# Side-chain changes in a nanobody directed at HPr

The target is the bacterial phosphocarrier protein HPr.

Target sequence: MIRKKFVINAKYGVHLRPAVRIYEAIKDSRSKVEIKKDDNVVDARSTLGIITLNILPGDTIEIIVNGPDEQEVIERLTNLIEYQRLGEEDDN

Starting nanobody, numbered sequentially along the chain: QVQLQESGGGLVQAGGSLRLSCTYSGQIRNIFALGWFRQAPGKERETVATIRSVTGATQYADAVKGRFTISRDNAKDTVYLEMNSLKPEDTAVYYCASRDFSNRGGEFDNWGQGTQVTVSS

Modelled complex:
């Protein structure tokens, strides 16, 4: 099991498009993936669940990955969230 | 769409050293892993060394451990293979390759044209 915290740097936080990108990054994984903000935990395969966390710029989230491919999953999500800023360049 | 270009191959005496370079361009933020592969005449292409883009974690084939080092310079968008204590059995065409984050199957999906390394006895 891997737990990693992220400070969200995307300009508009995690709305529908970033939520879909998170789902797409993990949809074929054999691991369970959860996103935690404060006391709320949601399934990362639920785009509605992700949106209900109301993640804003500057918020800290924790991603929890448990499964046989957990290391690859956390690397995919690290690249998406930190280096691609949830793909915000493609939102224009 | 990652483009890869190798350089630094050539002829070297056994026990010698070479450094291969591979510059990458295009959608480089989509790179999950970079690697060096080789193919000798009559043999299947084999993994030599890989490096993960996010963690920097490396893996090496047993035949090259302790002699070869993979490294990356992010400022130059270049991955290197330092080859020391070269042996005639290291003679092969060496390929640089990348695996995109979109590739779930674990396969490297962008390839350079290859550079020849010949080690004479």
């Amino acid at each position: 099991m891997i737990r990693k915290k992220f400070v969200i740097n995307a300009k508009y936080g995690v709305h529908l498009r970033p939520a879909v990108r998170i789902y797409e990054a993990i949809k074929d994984s054999r691991s369970k993936v959860e996103i935690k903000k404060d006391d709320n935990v949601v399934d990362a395969r639920s785009t509605l669940g992700i949106i209900t966390l109301n993640i804003l710029p500057g918020d800290t989230i924790e991603i929890i990955v448990n499964g046989p491919d957990e290391q690859e999953v956390i690397e995919r999500l690290t690249n998406l969230i930190e280096y691609q800023r949830l793909g915000e360049e493609d939102d224009n | 769409q990652v483009q890869l270009q190798e350089s630094g191959g050539g002829l070297v005496q056994a026990g010698g050293s070479l450094r291969l370079s591979c510059t990458y361009s295009g959608q480089i933020r989509n790179i999950f892993a970079l690697g060096w592969f080789r193919q000798a005449p009559g043999k299947e292409r084999e993994t030599v060394a890989t490096i993960r883009s996010v963690t920097g974690a490396t893996q090496y084939a047993d035949a090259v451990k302790g002699r070869f080092t993979i490294s990356r310079d992010n400022a130059k968008d270049t991955v290197y293979l330092e080859m020391n204590s070269l042996k005639p059995e290291d003679t092969a065409v060496y390929y640089c390759a990348s695996r995109d984050f979109s590739n779930r199957g674990g396969e490297f999906d962008n390839w350079g044209q290859g550079t020849q390394v010949t080690v004479s006895s």

All structures and outcomes here come from computation, and none has been measured by experiment.

1. The first candidate combines F32->M in CDR1 with R52->G in CDR2, and it is predicted to bind far more strongly than the starting design. The start has no reliable placement on HPr. Now the binder's M32 lies against the target's helical residues E72, E75 and R76, while G52 only grazes E75. Flexible methionine may fit well along these long side chains, but the two changes cannot be credited separately. Both are carried forward as the running best.

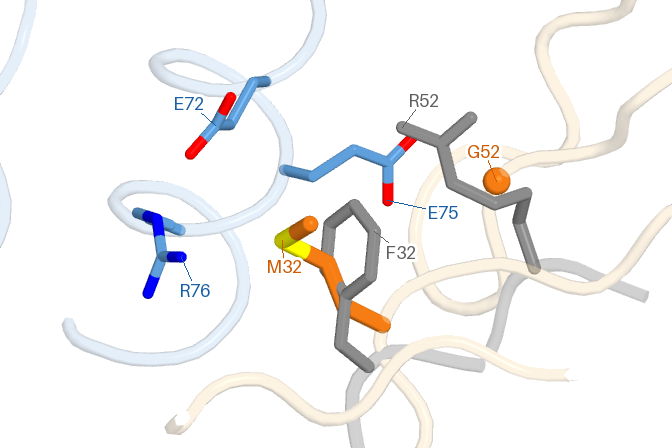
F32->M and R52->G beside target E72, E75 and R76, with old side chains in gray, new ones in orange and target residues in blue. Each close-up shows one of several predicted models, with close polar atoms joined by dashes; the discussion ignores those that don't recur across predictions.

2. Binding is evaluated for T55->N in CDR2, which is predicted to hurt it greatly. Threonine hydrogen-bonds to the target's Q71 and E75, bonds to E75 through its backbone as well, and rests against E75 and T78. With asparagine, no dependable pose is found. An amide apparently cannot stand in for threonine's compact pairing of hydroxyl and methyl groups.

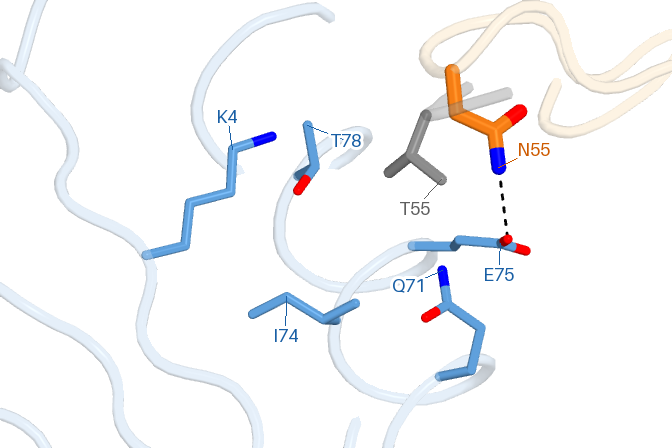
T55->N with target K4, Q71, I74, E75 and T78.

3. Computationally, the binder carrying F101->W in CDR3 compares very unfavorably with the running best. Phenylalanine sits against the target's R76 and N79 and makes a backbone hydrogen bond to R76. The tryptophan variant cannot be placed with confidence, which suggests that the larger ring system does not fit this spot.

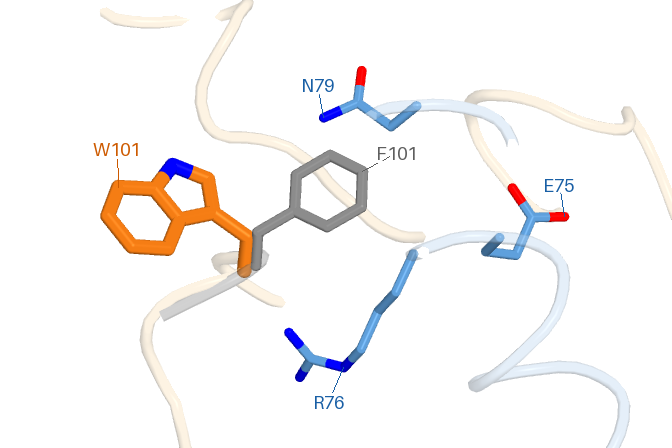
F101->W, overlaid on the earlier pose, with target E75, R76 and N79.

4. With N103->M applied in CDR3, predicted binding is reduced. Either residue hydrogen-bonds to the target's R76 through the backbone, so the direct contact is unchanged. The neighboring binder residue R104 stops packing against D28, in a target loop. A small shift of CDR3 may be responsible, though the contacts do not settle the cause.

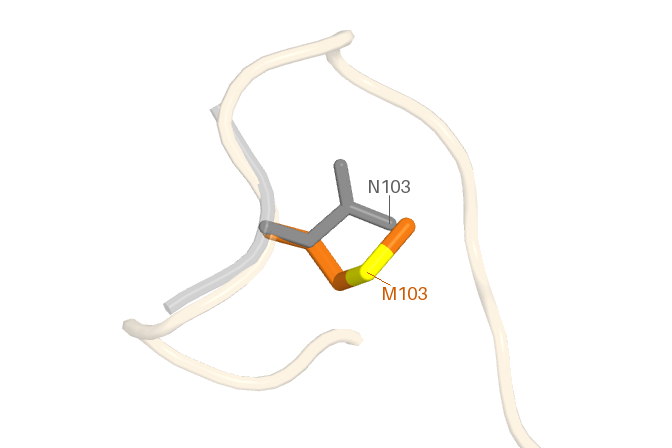
N103->M, with no target residue near enough to be drawn.

5. The next candidate pairs S53->Y in CDR2 with R104->W in CDR3, and the predicted effect is a large reduction in binding. Serine only brushes the target's E75. Arginine, although close to the like-charged target R76, forms a salt bridge with D28 and a hydrogen bond to the backbone of E24. The variant has no trustworthy pose. Added bulk or lost charge could be the reason, and neither change can be singled out.

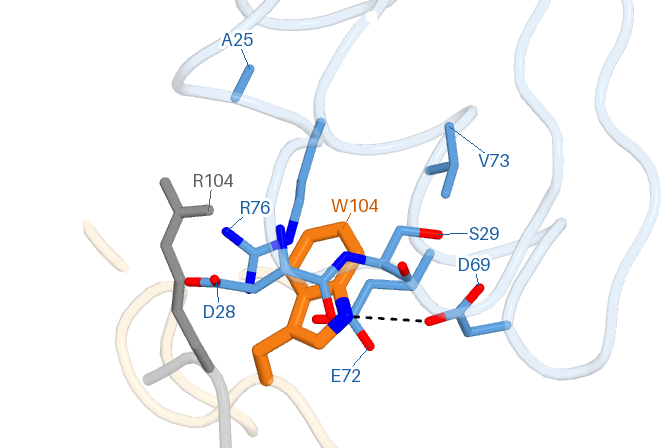
R104->W with target A25, D28, S29, D69, E72, V73 and R76.

6. With V54->R installed in CDR2, the nanobody is expected to be a superior binder. Arginine keeps valine's backbone hydrogen bond to the target's E75 and its packing on T78, N79 and Y83, and adds a hydrogen bond to N79. A long hydrocarbon stem with a polar tip seems to serve both purposes, even though the binder's A57 no longer packs on Q71, nor its R104 on D28. This candidate becomes the running best.

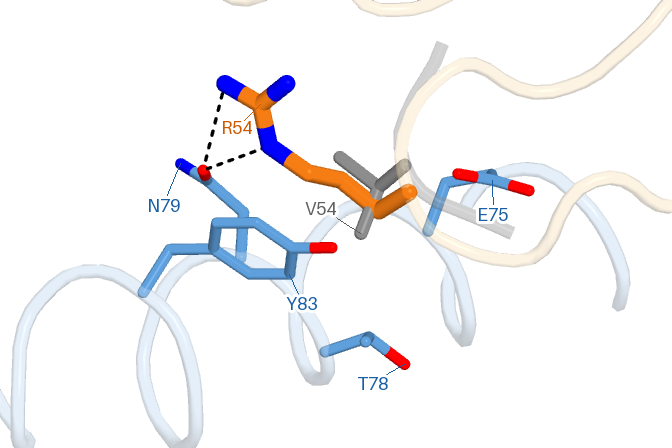
V54->R with target E75, T78, N79 and Y83.

7. When S53->N and F101->A are assessed together, the variant is predicted to bind far less strongly than the running best. No credible pose remains. Serine has only a marginal contact with the target's E75, whereas alanine removes the ring that covers R76 and N79. The missing ring is a plausible cause, but asparagine at 53 may also contribute.

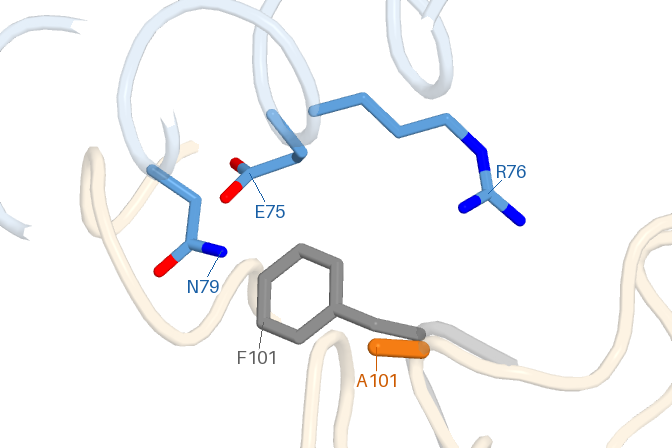
F101->A, overlaid on the earlier pose, with target E75, R76 and N79.

8. Evaluation of M32->F, which restores the starting residue, predicts that it hurts binding. Phenylalanine meets the same target residues as methionine: E72, E75 and R76. Elsewhere, the binder's R54 gains packing on E75, but its R104 loses the links to E24 and D28. The rigid ring may seat the binder differently. This comparison isolates position 32 and favors methionine in the present background.

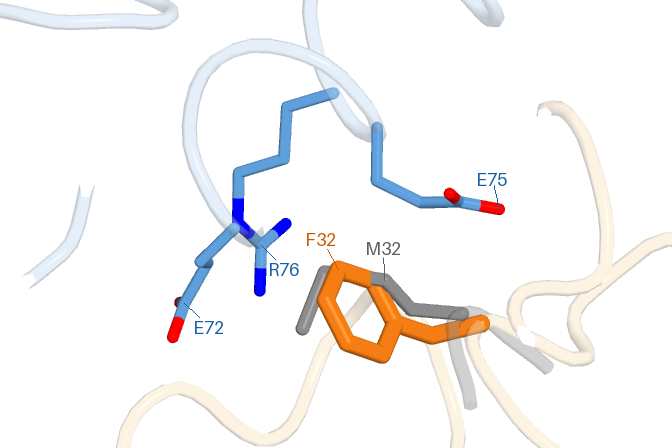
M32->F with target E72, E75 and R76.

9. In the model, the binder carrying R99->H in CDR3 fares much worse than the running best. Arginine forms a salt bridge with the target's E72, despite lying near the positive R76. Histidine is shorter and mostly uncharged at neutral pH, and the variant finds no reliable pose. The bridge is probably worth more than the nearby repulsion costs.

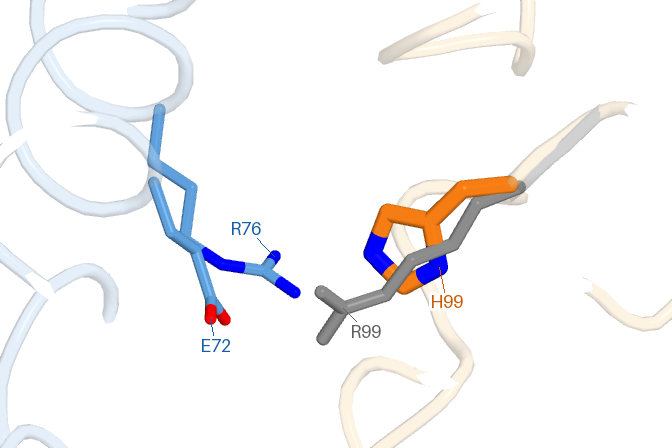
R99->H, overlaid on the earlier pose, with target E72 and R76.

10. With G52->I and R104->I applied, binding is expected to fall sharply. Glycine scarcely reaches the target's E75, while arginine ties CDR3 to E24 and D28. The pose becomes uncertain. Isoleucine cannot make arginine's polar side-chain bonds, and its branched shape might crowd position 52, but their separate effects are unknown.

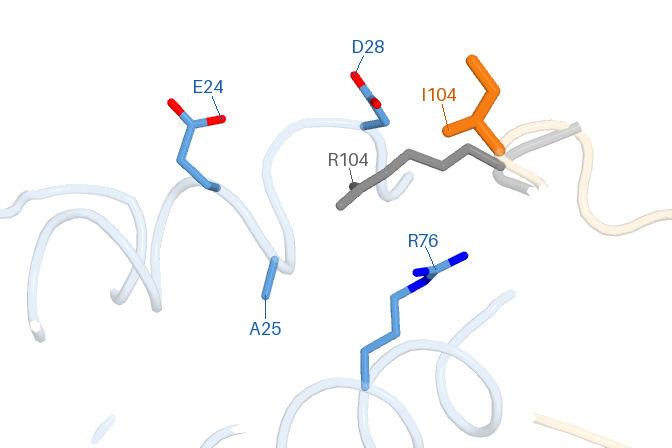
R104->I, overlaid on the earlier pose, with target E24, A25, D28 and R76.

11. For T55->I, the predicted result is much weaker binding. Isoleucine retains threonine's branching but lacks the hydroxyl that bonds to the target's Q71 and E75, and no convincing placement emerges. Together with the asparagine result, this suggests that the site needs both hydrogen bonding and a suitable shape.

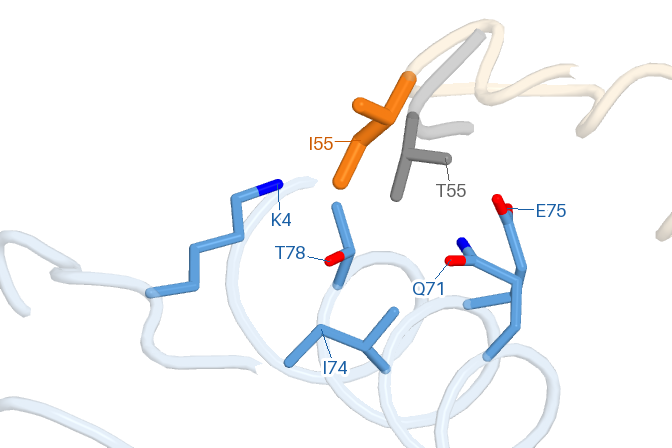
T55->I, overlaid on the earlier pose, with target K4, Q71, I74, E75 and T78.

12. With G52->N installed, the nanobody is predicted to be a far inferior binder. Glycine makes only a glancing contact with the target's E75, and the asparagine variant has no dependable pose. So slight a contact does not explain the loss. A short polar side chain may be poorly accommodated here.

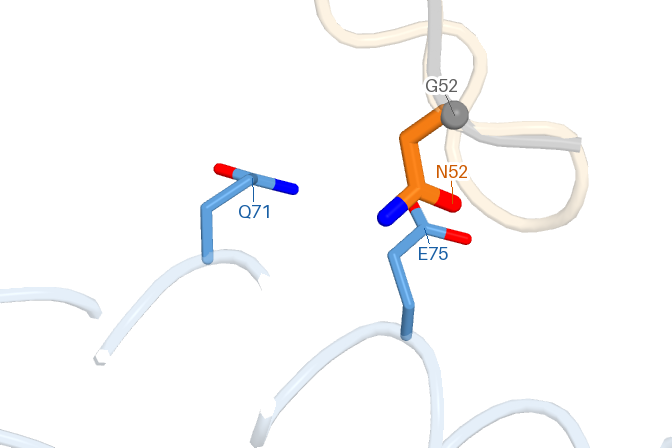
G52->N, overlaid on the earlier pose, with target Q71 and E75.

13. The M32->R variant is assessed next, and it is predicted to bind much less strongly than the running best. Methionine's packing on the target's E72, E75 and R76 gives way to an unresolved pose. The glutamates might seem to invite a positive charge, but R76 is also close, and the patch appears to prefer an uncharged side chain lying along its hydrocarbon stems.

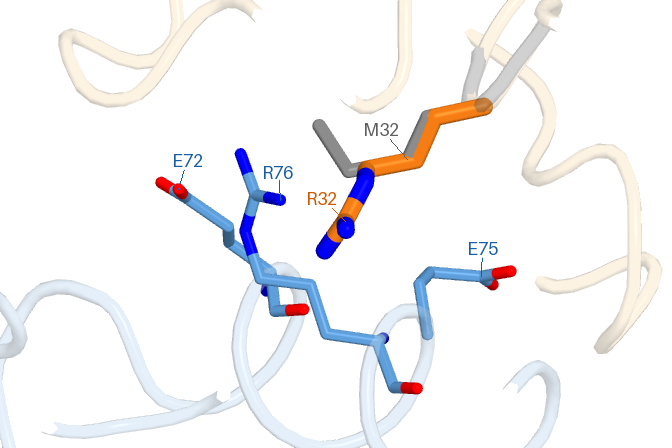
M32->R, overlaid on the earlier pose, with target E72, E75 and R76.

14. Binding is evaluated for G52->W, which is predicted to help it. Where glycine hardly meets the target's E75, tryptophan lies against Q71, E72 and E75, and the binder's R54 also gains packing on E75. A broad, flat ring can presumably cover this helix surface in a way that asparagine cannot, so size alone is not the obstacle at 52. The change joins M32 and R54 in the running best.

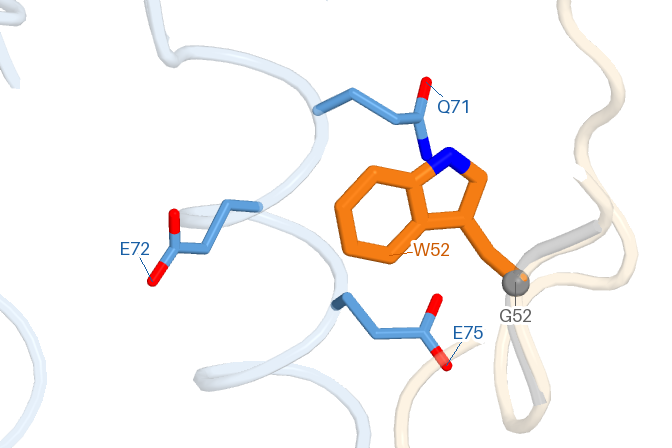
G52->W with target Q71, E72 and E75.

15. Computationally, the binder carrying T55->S compares unfavorably with the running best. Serine preserves the hydrogen bonds to the target's Q71 and E75, but gives up the packing that threonine now makes on I74, E75 and T78. The binder's A57 regains contact with Q71, apparently without making up the difference. Threonine's methyl group therefore seems to matter alongside its hydroxyl.

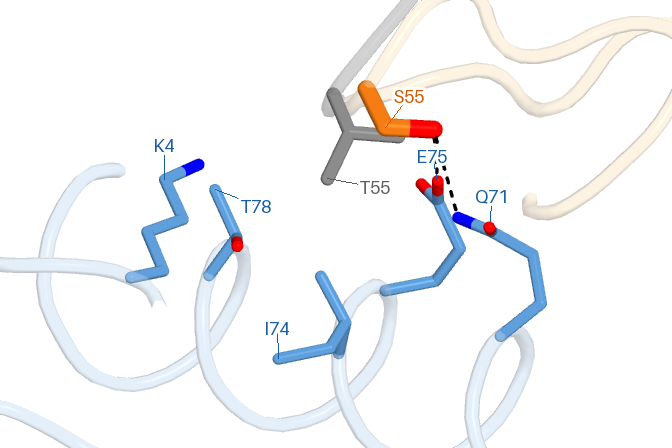
T55->S with target K4, Q71, I74, E75 and T78.

16. With R54->Q applied, predicted binding is greatly reduced. Glutamine keeps the hydrogen bonds to the target's E75 and N79 and most of the packing, but it misses Y83, which both valine and arginine touch. The binder's T55 also loses contact with T78. Reaching the tyrosine may be important, as may arginine's positive charge near an acidic helix.

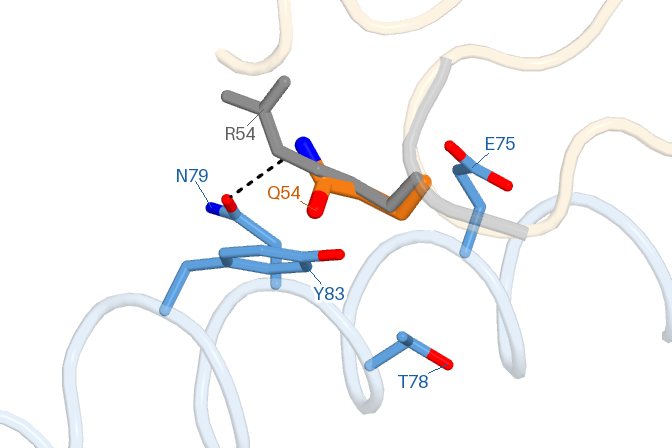
R54->Q with target E75, T78, N79 and Y83.

17. For T55->Q, the prediction is weaker binding. Glutamine still hydrogen-bonds to the target's E75 and packs on I74 and E75, but its bond to Q71 now goes to the backbone, and the contact with T78 disappears. The longer side chain seems able to find polar partners without reproducing threonine's close fit.

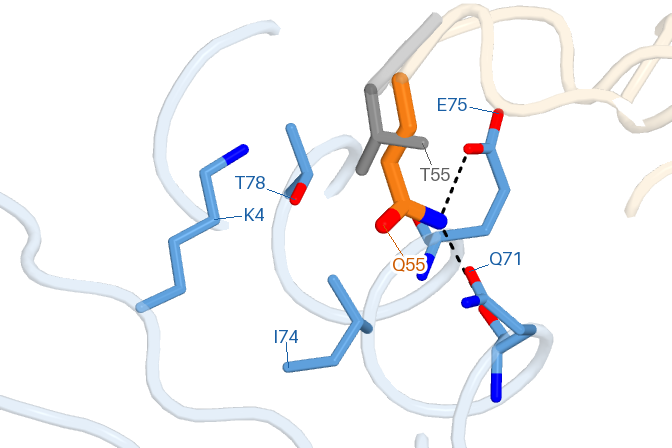
T55->Q with target K4, Q71, I74, E75 and T78.

18. With N103->F installed, the nanobody is expected to be a roughly equivalent binder, and the running best keeps asparagine. The backbone hydrogen bond to the target's R76 persists. The binder's R104 loses its salt bridge with D28 at no evident cost, which cautions against blaming earlier losses on that bridge alone. The contacts do not show why phenylalanine is tolerated better than methionine.

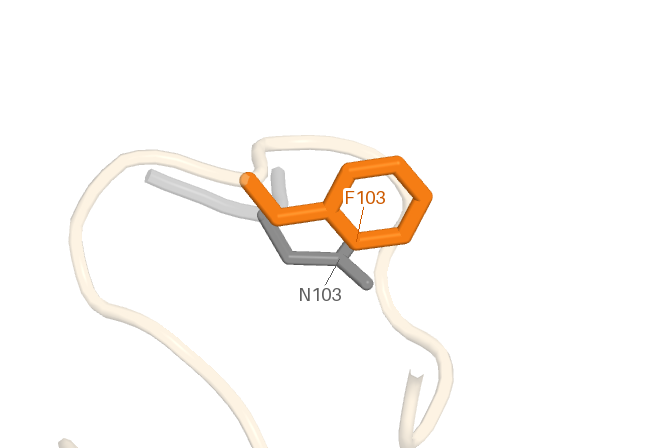
N103->F, with no target residue near enough to be drawn.

19. Assessment of F101->L predicts that the variant binds far less strongly than the running best. Leucine retains the backbone hydrogen bond to the target's R76 but loses the packing that phenylalanine now makes on E75 and N79. The binder's T55 also stops packing on E75. Since tryptophan fares badly too, the site seems to call for the particular size and flatness of a phenyl ring.

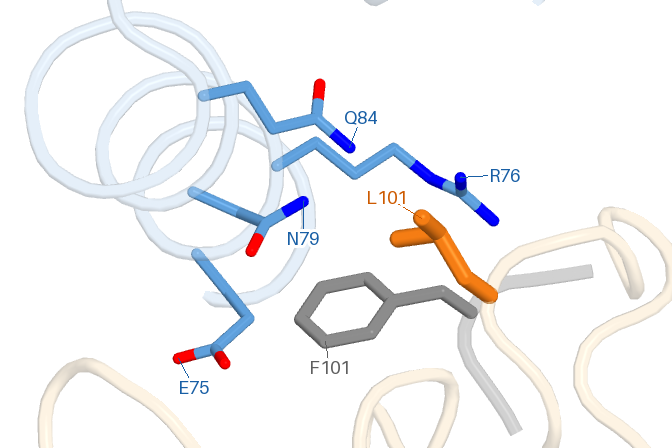
F101->L with target E75, R76, N79 and Q84.

The best design overall is candidate 14, which differs from the start by F32->M, R52->W and V54->R. It is predicted to bind far better than the starting design, and its modelled interface is confident.

Final sequence: QVQLQESGGGLVQAGGSLRLSCTYSGQIRNIMALGWFRQAPGKERETVATIWSRTGATQYADAVKGRFTISRDNAKDTVYLEMNSLKPEDTAVYYCASRDFSNRGGEFDNWGQGTQVTVSS

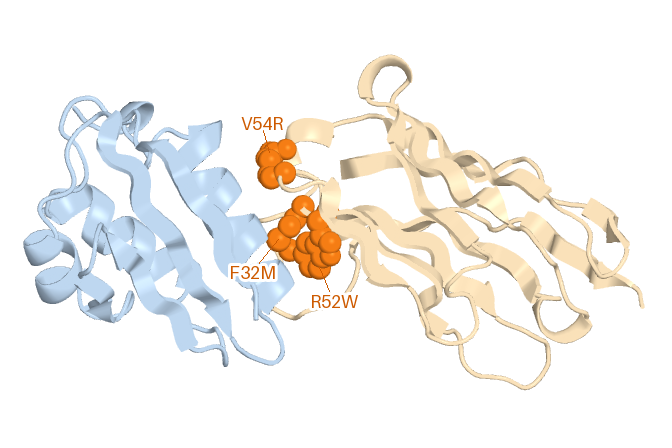
The whole final complex, with the target in pale blue, the binder in pale orange and the side chains that differ from the start as orange spheres.

The predictions favor a binder that covers the target's helical surface from Q71 to Y83, centered on E75. Although this surface is charged and polar, it rewards well-shaped nonpolar packing: flexible methionine at binder position 32, broad tryptophan at 52 and phenylalanine at 101. In CDR2, the backbone of residues 53 to 55 hydrogen-bonds to the target's E75. Position 54 does best with arginine, which bonds to N79 while reaching Y83, and position 55 with threonine, which supplies both a hydroxyl and a methyl group.

In CDR3, the predictions favor arginine at 99 to pair with the target's E72. Binder R104 links to the target's E24 and D28, and S53 is also retained, but both were changed only alongside other residues, so their individual worth is uncertain. Position 103 acts through its backbone and accepts asparagine or phenylalanine, though methionine scores less well. The changes to avoid are arginine or phenylalanine at 32, asparagine at 52, glutamine at 54, histidine at 99, a larger ring or a leucine at 101, and every replacement tried for threonine at 55.